Interviewer: The target is a STAS domain-containing protein: MADALRWRQDDGALRLEGDLDRNTLLPLWQQREALLNDSSVLDVGQVARVDSSGLALLVHFYHQQEQRGKPLAIIGASDRLRTLIQLYNLSEIIPVRPAD

The starting minibinder is: SKETKRIINNVKSLVKEVQEYFPEAIKDAGKAAVKAAEAGDAKKLAKKLQNVIDKIDKIVKKNPSNTLLDLYLILMKILHKLLKKQLNQ

Backbone model:
């Protein structure tokens, strides 16, 4: 069952909820410049599903902010997201913090 | 190796996703890449994947910005580099 992607910002944290996948991510992708400009933390703790497209989005966000000198901390990663990162051999490319 | 097989399977999965959602983007190049992946032929897959990447890159350059195809391109380039690294071992 699909769950729409929603987000909110507070205190420099961009917090995602719902599904981060090929069917849901486009509005976030299209608004990324404004959202990333104000954020140093990307909280994925309430993300239920991530597919390959969502993973690519996270990789891009991290890399872009690194190149801009504005490090982005990705926090709240589920076991499933961390498994997907390992599956794609991206552990050394995108550091994420696990959910508590 | 297990790592090479994992990379091959991930490439196959990504190519099939692009075929499903962008059926006109990679046509014959996509079919050739899937066939190489199903055969487990890492060397041939690296060659066929480069063709897929070139086709997508051309499309993205023509229509820059805010599409899912940009994201698939990012992952395909990463997996291509990883696959080539396996072949050089």
């Amino acid at each position: 069952m699909a769950d729409a992607l929603r987000w909110r910002q507070d205190d420099g944290a961009l917090r995602l909820e719902g599904d981060l996948d090929r069917n849901t991510l486009l509005p976030l992708w299209q608004q990324r410049e404004a959202l990333l400009n104000d954020s140093s933390v990307l909280d994925v703790g309430q993300v239920a599903r991530v597919d390959s497209s969502g993973l690519a989005l996270l990789v891009h966000f991290y890399h872009q902010q690194e190149q801009r000198g504005k490090p982005l901390a990705i926090i709240g990663a589920s076991d499933r997201l961390r498994t997907l990162i390992q599956l794609y051999n991206l552990s050394e490319i995108i550091p994420v913090r696990p959910a508590d | 190796s297990k790592e090479t097989k994992r990379i091959i399977n991930n490439v196959k999965s990504l190519v099939k996703e692009v075929q499903e959602y962008f059926p006109e983007a990679i046509k014959d190049a996509g079919k050739a890449a899937v066939k190489a992946a199903e055969a487990g032929d890492a060397k041939k897959l690296a060659k066929k994947l480069q063709n897929v990447i070139d086709k997508i890159d051309k499309i993205v350059k023509k229509n820059p910005s805010n599409t899912l195809l940009d994201l698939y391109l990012i992952l395909m380039k990463i997996l291509h580099k990883l696959l080539k690294k396996q072949l050089n071992q």

Designer: All structures and outcomes here are computed predictions, not laboratory measurements.

Interviewer: The first design carries L75Q. On the binder's fourth helix, Leu75 rests against target Ser52 and Tyr88. What happens?

Designer: The mutation is predicted to be strongly deleterious. No reliable binding mode emerges, perhaps because a polar amide suits this spot less than a hydrophobic side chain.

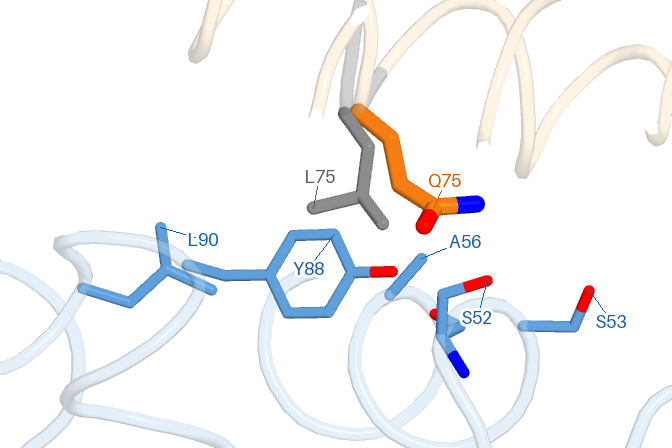
L75Q beside target Ser52 and Tyr88, with the old side chain gray, the new one orange and target residues blue. The close-ups each come from a single predicted structure, whose polar contacts are dashed; the text follows the consensus of the predictions, so the two can differ.

Interviewer: What about R6Y with Y21Q, on the first helix? Arg6 touches target Leu87, and Tyr21 target Arg22.

Designer: The pair is predicted to be deleterious. The binder's placement becomes uncertain, so contacts cannot explain why.

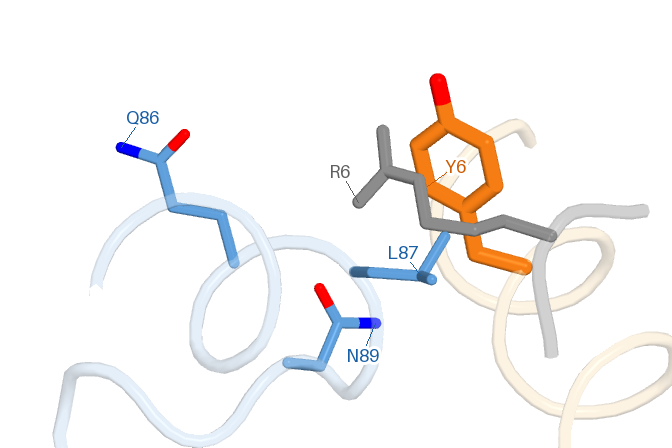
R6Y near target Gln86, Leu87 and Asn89.

Interviewer: And R6Q with I78V? Arg6 meets target Leu87, while fourth-helix Ile78 meets target Leu90.

Designer: This is predicted to be strongly beneficial, and the design becomes the incumbent, the basis for further mutations and comparisons. Gln6 hydrogen-bonds to the backbone of target Gln86 and Leu87, while Val78 only grazes target Val59, Leu90 and Ile93. The new bonds may outweigh those lost by binder Glu3 and Tyr72, but neither mutation is tested alone.

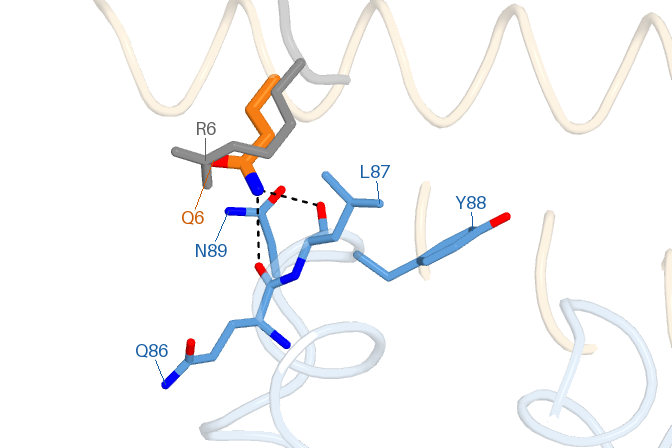
R6Q with target Gln86, Leu87 and Asn89.

Interviewer: Next come E17W and K85H. First-helix Glu17 forms a salt bridge with target Arg22 and a hydrogen bond with target Ser52; fourth-helix Lys85 brushes target Glu92.

Designer: Together they are predicted to be strongly deleterious, leaving no dependable pose. Tryptophan's inability to form that salt bridge may contribute.

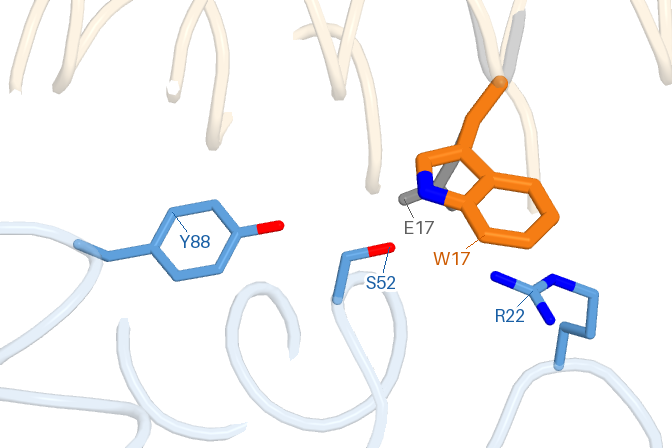
E17W overlaid on the incumbent's pose, near target Arg22 and Ser52.

Interviewer: How about N10F with L82Y? First-helix Asn10 bonds to the backbone of target Leu87 and touches Tyr88; fourth-helix Leu82 lies against target Asn89 and Ile93.

Designer: The prediction is strongly deleterious, with no trustworthy placement. Either aromatic ring might crowd this stretch of the target.

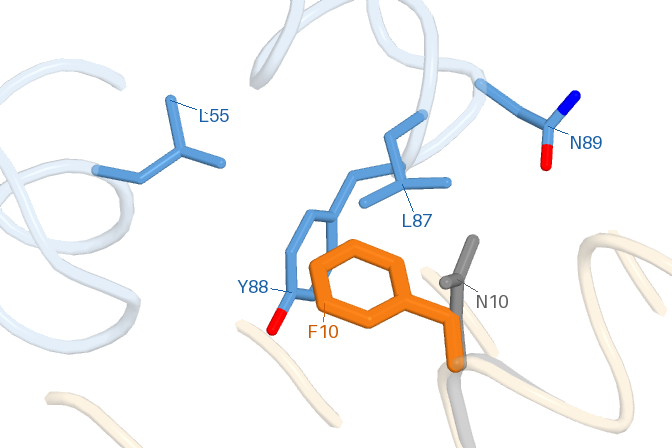
N10F overlaid on the incumbent's pose, near target Leu87 and Tyr88.

Interviewer: Take N10D with E17D, at the positions that bond to target Leu87, Arg22 and Ser52.

Designer: They are predicted to be strongly deleterious, and the pose is unresolved. Aspartate lacks asparagine's hydrogen-bond donor and glutamate's reach, and either could matter.

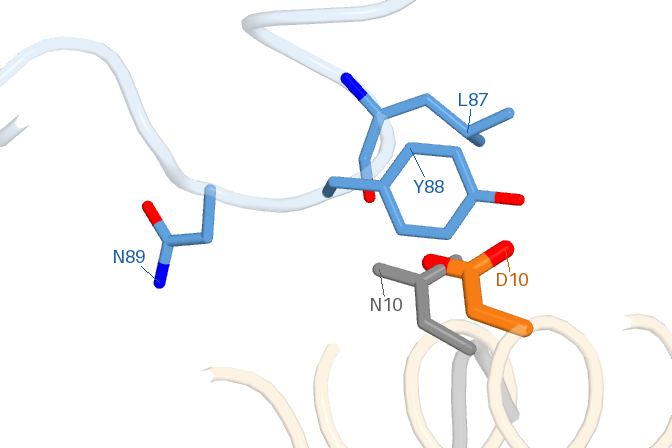
N10D beside target Leu87, Tyr88 and Asn89.

Interviewer: What does D70E do? Asp70, on the fourth helix, skims target Trp29.

Designer: It is predicted to be beneficial and joins the incumbent. Glu70 still only skims that ring, so contacts don't explain the gain. Glutamate's greater preference for helices might.

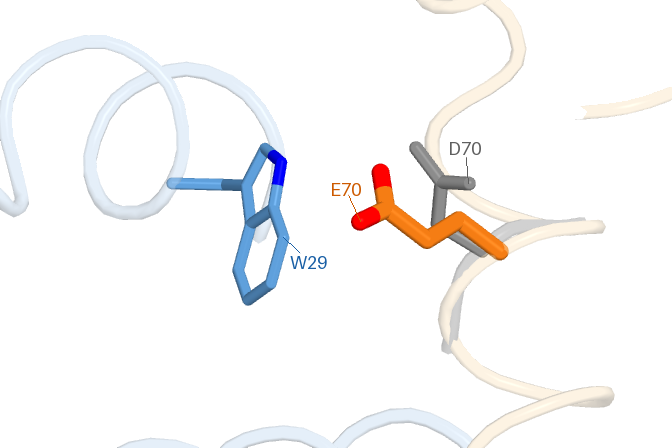
D70E next to target Trp29.

Interviewer: Now Q6L with E17N. Gln6 bonds to the target backbone at Gln86 and Leu87, and Glu17 to target Arg22 and Ser52.

Designer: This combination is predicted to be strongly deleterious, with no convincing pose. Plausibly, leucine's lack of a polar group, asparagine's lack of charge, or both are responsible.

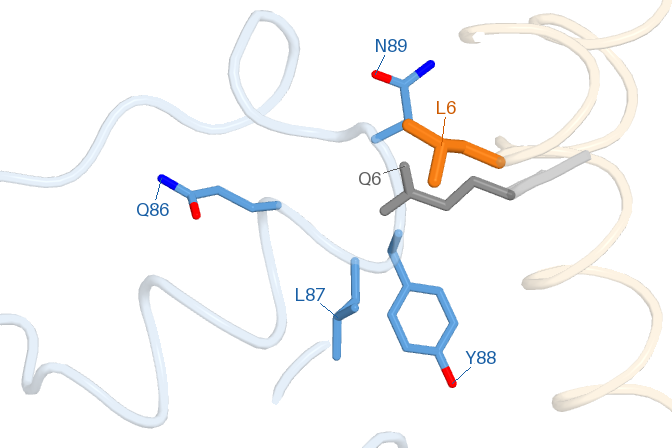
Q6L near target Gln86, Leu87 and Asn89.

Interviewer: And A42I with I74L? Third-helix Ala42 has no consistent target contact; fourth-helix Ile74 leans on target His60.

Designer: These are predicted to be strongly deleterious. Leu74 keeps that contact, but the binder shifts and its Gln6 loses the bonds to the target backbone. Either change in shape could disturb how the helices sit.

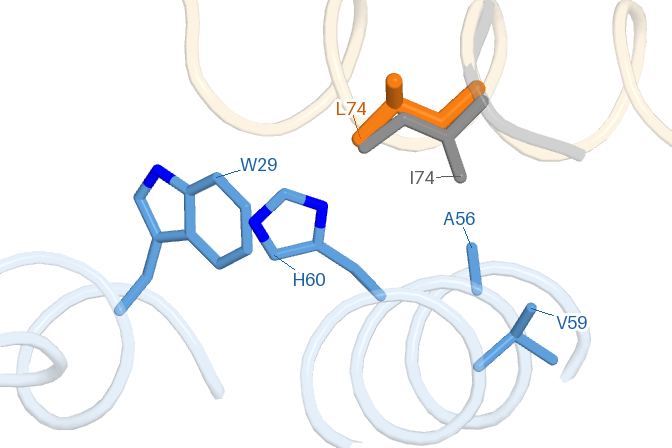
I74L among target Trp29, Ala56, Val59 and His60.

Interviewer: Consider I7N with T67G. First-helix Ile7 contacts target Asn89, and fourth-helix Thr67 contacts target Leu26 and Trp29.

Designer: The pair is predicted to be beneficial, and both enter the incumbent. Their own contacts fade, but binder Glu70 and Ile74 settle against target Trp29, and binder Tyr72 hydrogen-bonds to target Arg22. Binder Gln6 and Asn10 lose contact with target Asn89. Less bulk may let the fourth helix fit better, though credit cannot be divided.

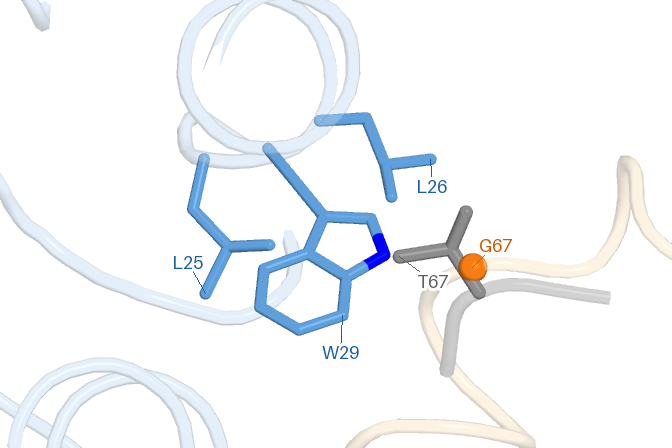
T67G beside target Leu25, Leu26 and Trp29.

Interviewer: What of E17D with L68K? Glu17 bonds to target Arg22 and Ser52, and fourth-helix Leu68 rests on that same arginine.

Designer: The outcome is predicted to be strongly deleterious. Asp17 keeps the salt bridge but loses the serine bond, and Lys68 hardly reaches the arginine. Shorter reach and repulsion between positive charges are both plausible causes.

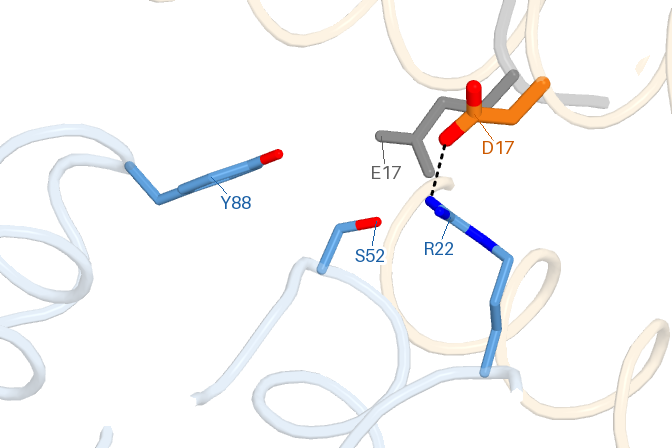
E17D with target Arg22, Ser52 and Tyr88.

Interviewer: Then L45F with E70D? Third-helix Leu45 makes no lasting target contact, while Glu70 lies against target Trp29.

Designer: That is predicted to be deleterious. Asp70 only grazes the ring, consistent with the earlier preference for glutamate, although Phe45 may contribute.

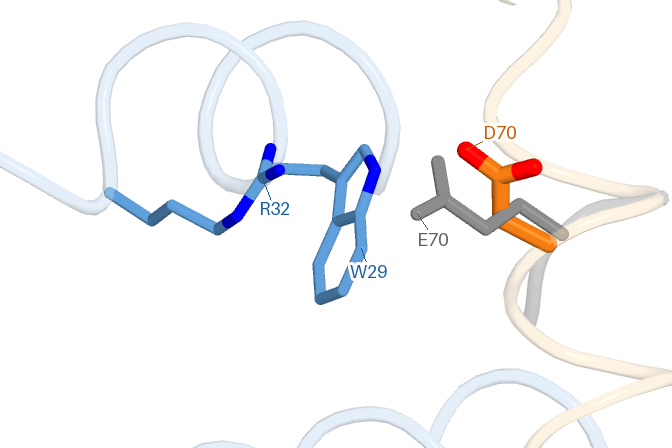
E70D near target Trp29 and Arg32.

Interviewer: Suppose E70D comes with L68F instead, changing the residues against target Trp29 and Arg22, respectively.

Designer: This pairing is predicted to be strongly deleterious. Phe68 reaches target Arg22, Leu25 and Leu26, but Asp70 barely meets the tryptophan, and binder Leu75 loses target Ser52. The larger side chain may unseat its neighbors.

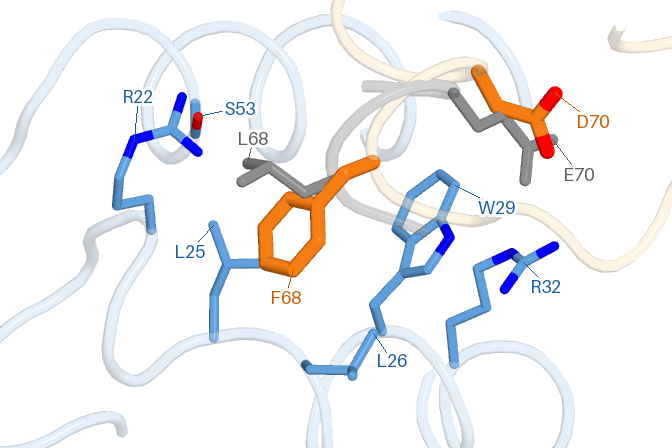
L68F and E70D with target Arg22, Leu25, Leu26 and Trp29.

Interviewer: How does E3R fare? First-helix Glu3 touches target Asn89 and hydrogen-bonds to it through the binder backbone.

Designer: It is predicted to be neutral, so the incumbent stays. Arg3 largely loses that contact, but binder Asn7 bonds to target Asn89, and binder Glu70 forms a salt bridge with target Arg32, possibly compensating.

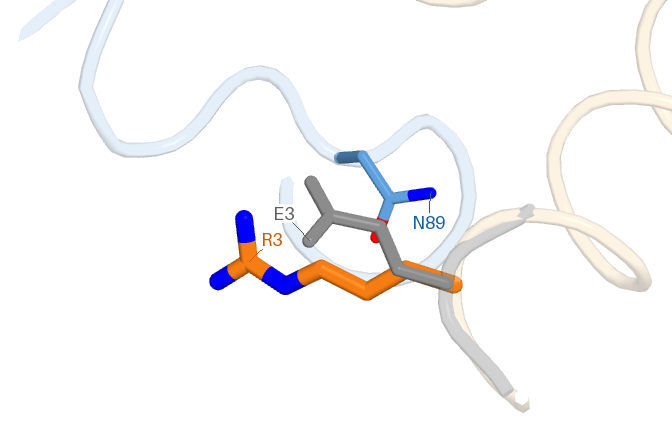
E3R beside target Asn89.

Interviewer: And L71F? Fourth-helix Leu71 nestles among target Leu25, Trp29, Ala56 and Leu57.

Designer: On its own, it is predicted to be strongly deleterious. Phe71 keeps those partners and adds target Ser53, while binder Ile74 trades target Trp29 for Ala56. The hydrophobic pocket probably fits leucine better than a broad, rigid ring.

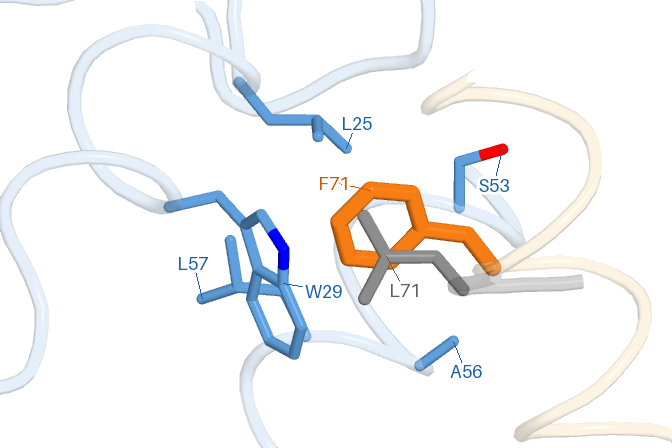
L71F among target Leu25, Trp29, Ser53, Ala56 and Leu57.

Interviewer: What about P64K and S65A, at binder loop positions with no persistent target contact?

Designer: They are predicted to be neutral and are not kept. Neither new residue engages the target, which may explain the tolerance.

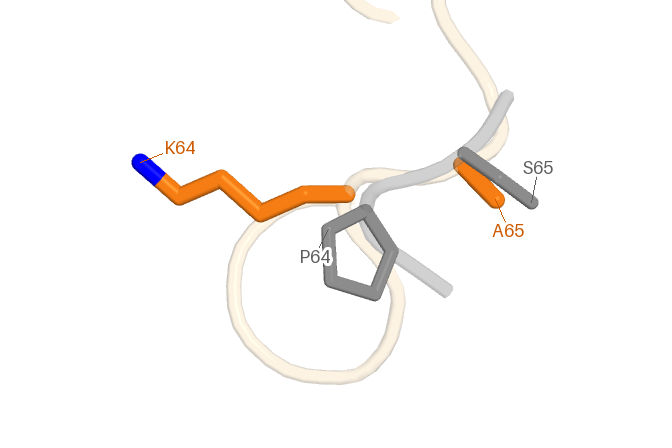
P64K and S65A, with no target residue close enough to draw.

Interviewer: And L68F with Q86M? On the fourth helix, Leu68 rests on target Arg22, and binder Gln86 brushes target Asn89.

Designer: The pair is predicted to be deleterious. Met86 still brushes that asparagine, and Phe68 adds target Leu25, Leu26 and Ser53, but binder Glu17 loses its salt bridge to target Arg22. That loss may outweigh the added packing.

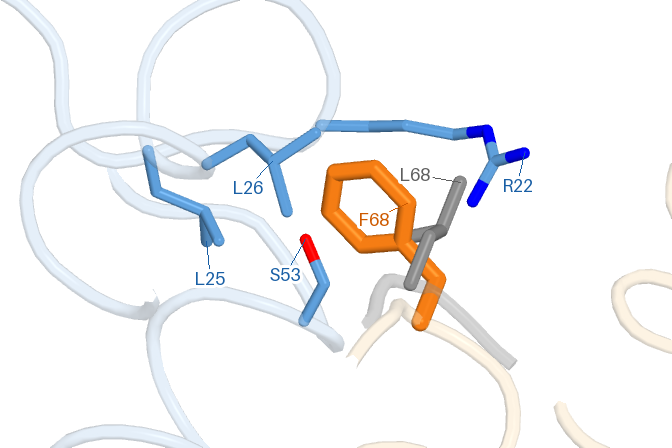
L68F with target Arg22, Leu25, Leu26 and Ser53.

Interviewer: Which design ranks best overall?

Designer: The one carrying R6Q, I7N, T67G, D70E and I78V, a set predicted to be strongly beneficial relative to the start: SKETKQNINNVKSLVKEVQEYFPEAIKDAGKAAVKAAEAGDAKKLAKKLQNVIDKIDKIVKKNPSNGLLELYLILMKVLHKLLKKQLNQ

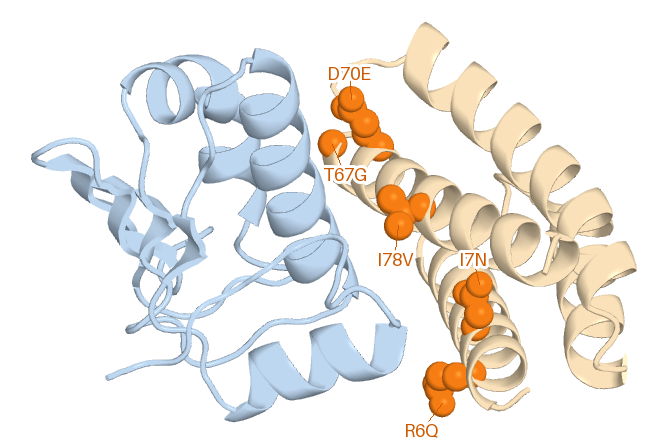
The final complex, with the target pale blue, the binder pale orange and side chains that differ from the start as orange spheres.

Interviewer: What does this target want from a binder?

Designer: The predictions favor aliphatic side chains along the binder's fourth helix: Leu71 among target Leu25, Trp29, Ala56 and Leu57, and Leu75 against target Ser52, Ala56 and Tyr88. Binder Leu68, Ile74, Leu79 and Leu82 extend that surface, and glutamate is preferred to aspartate at position 70, beside target Trp29.

On the first helix, they favor polar partners: Gln6 and Asn10 at target Leu87, and Glu17 reaching both target Arg22 and Ser52, though this evidence comes from paired mutations.

They disfavor glutamine at binder position 75 and phenylalanine at 71. Less certainly, they also argue against replacing Glu17 or putting aromatic rings at 10, 68 or 82. Fit appears to matter more than added contact.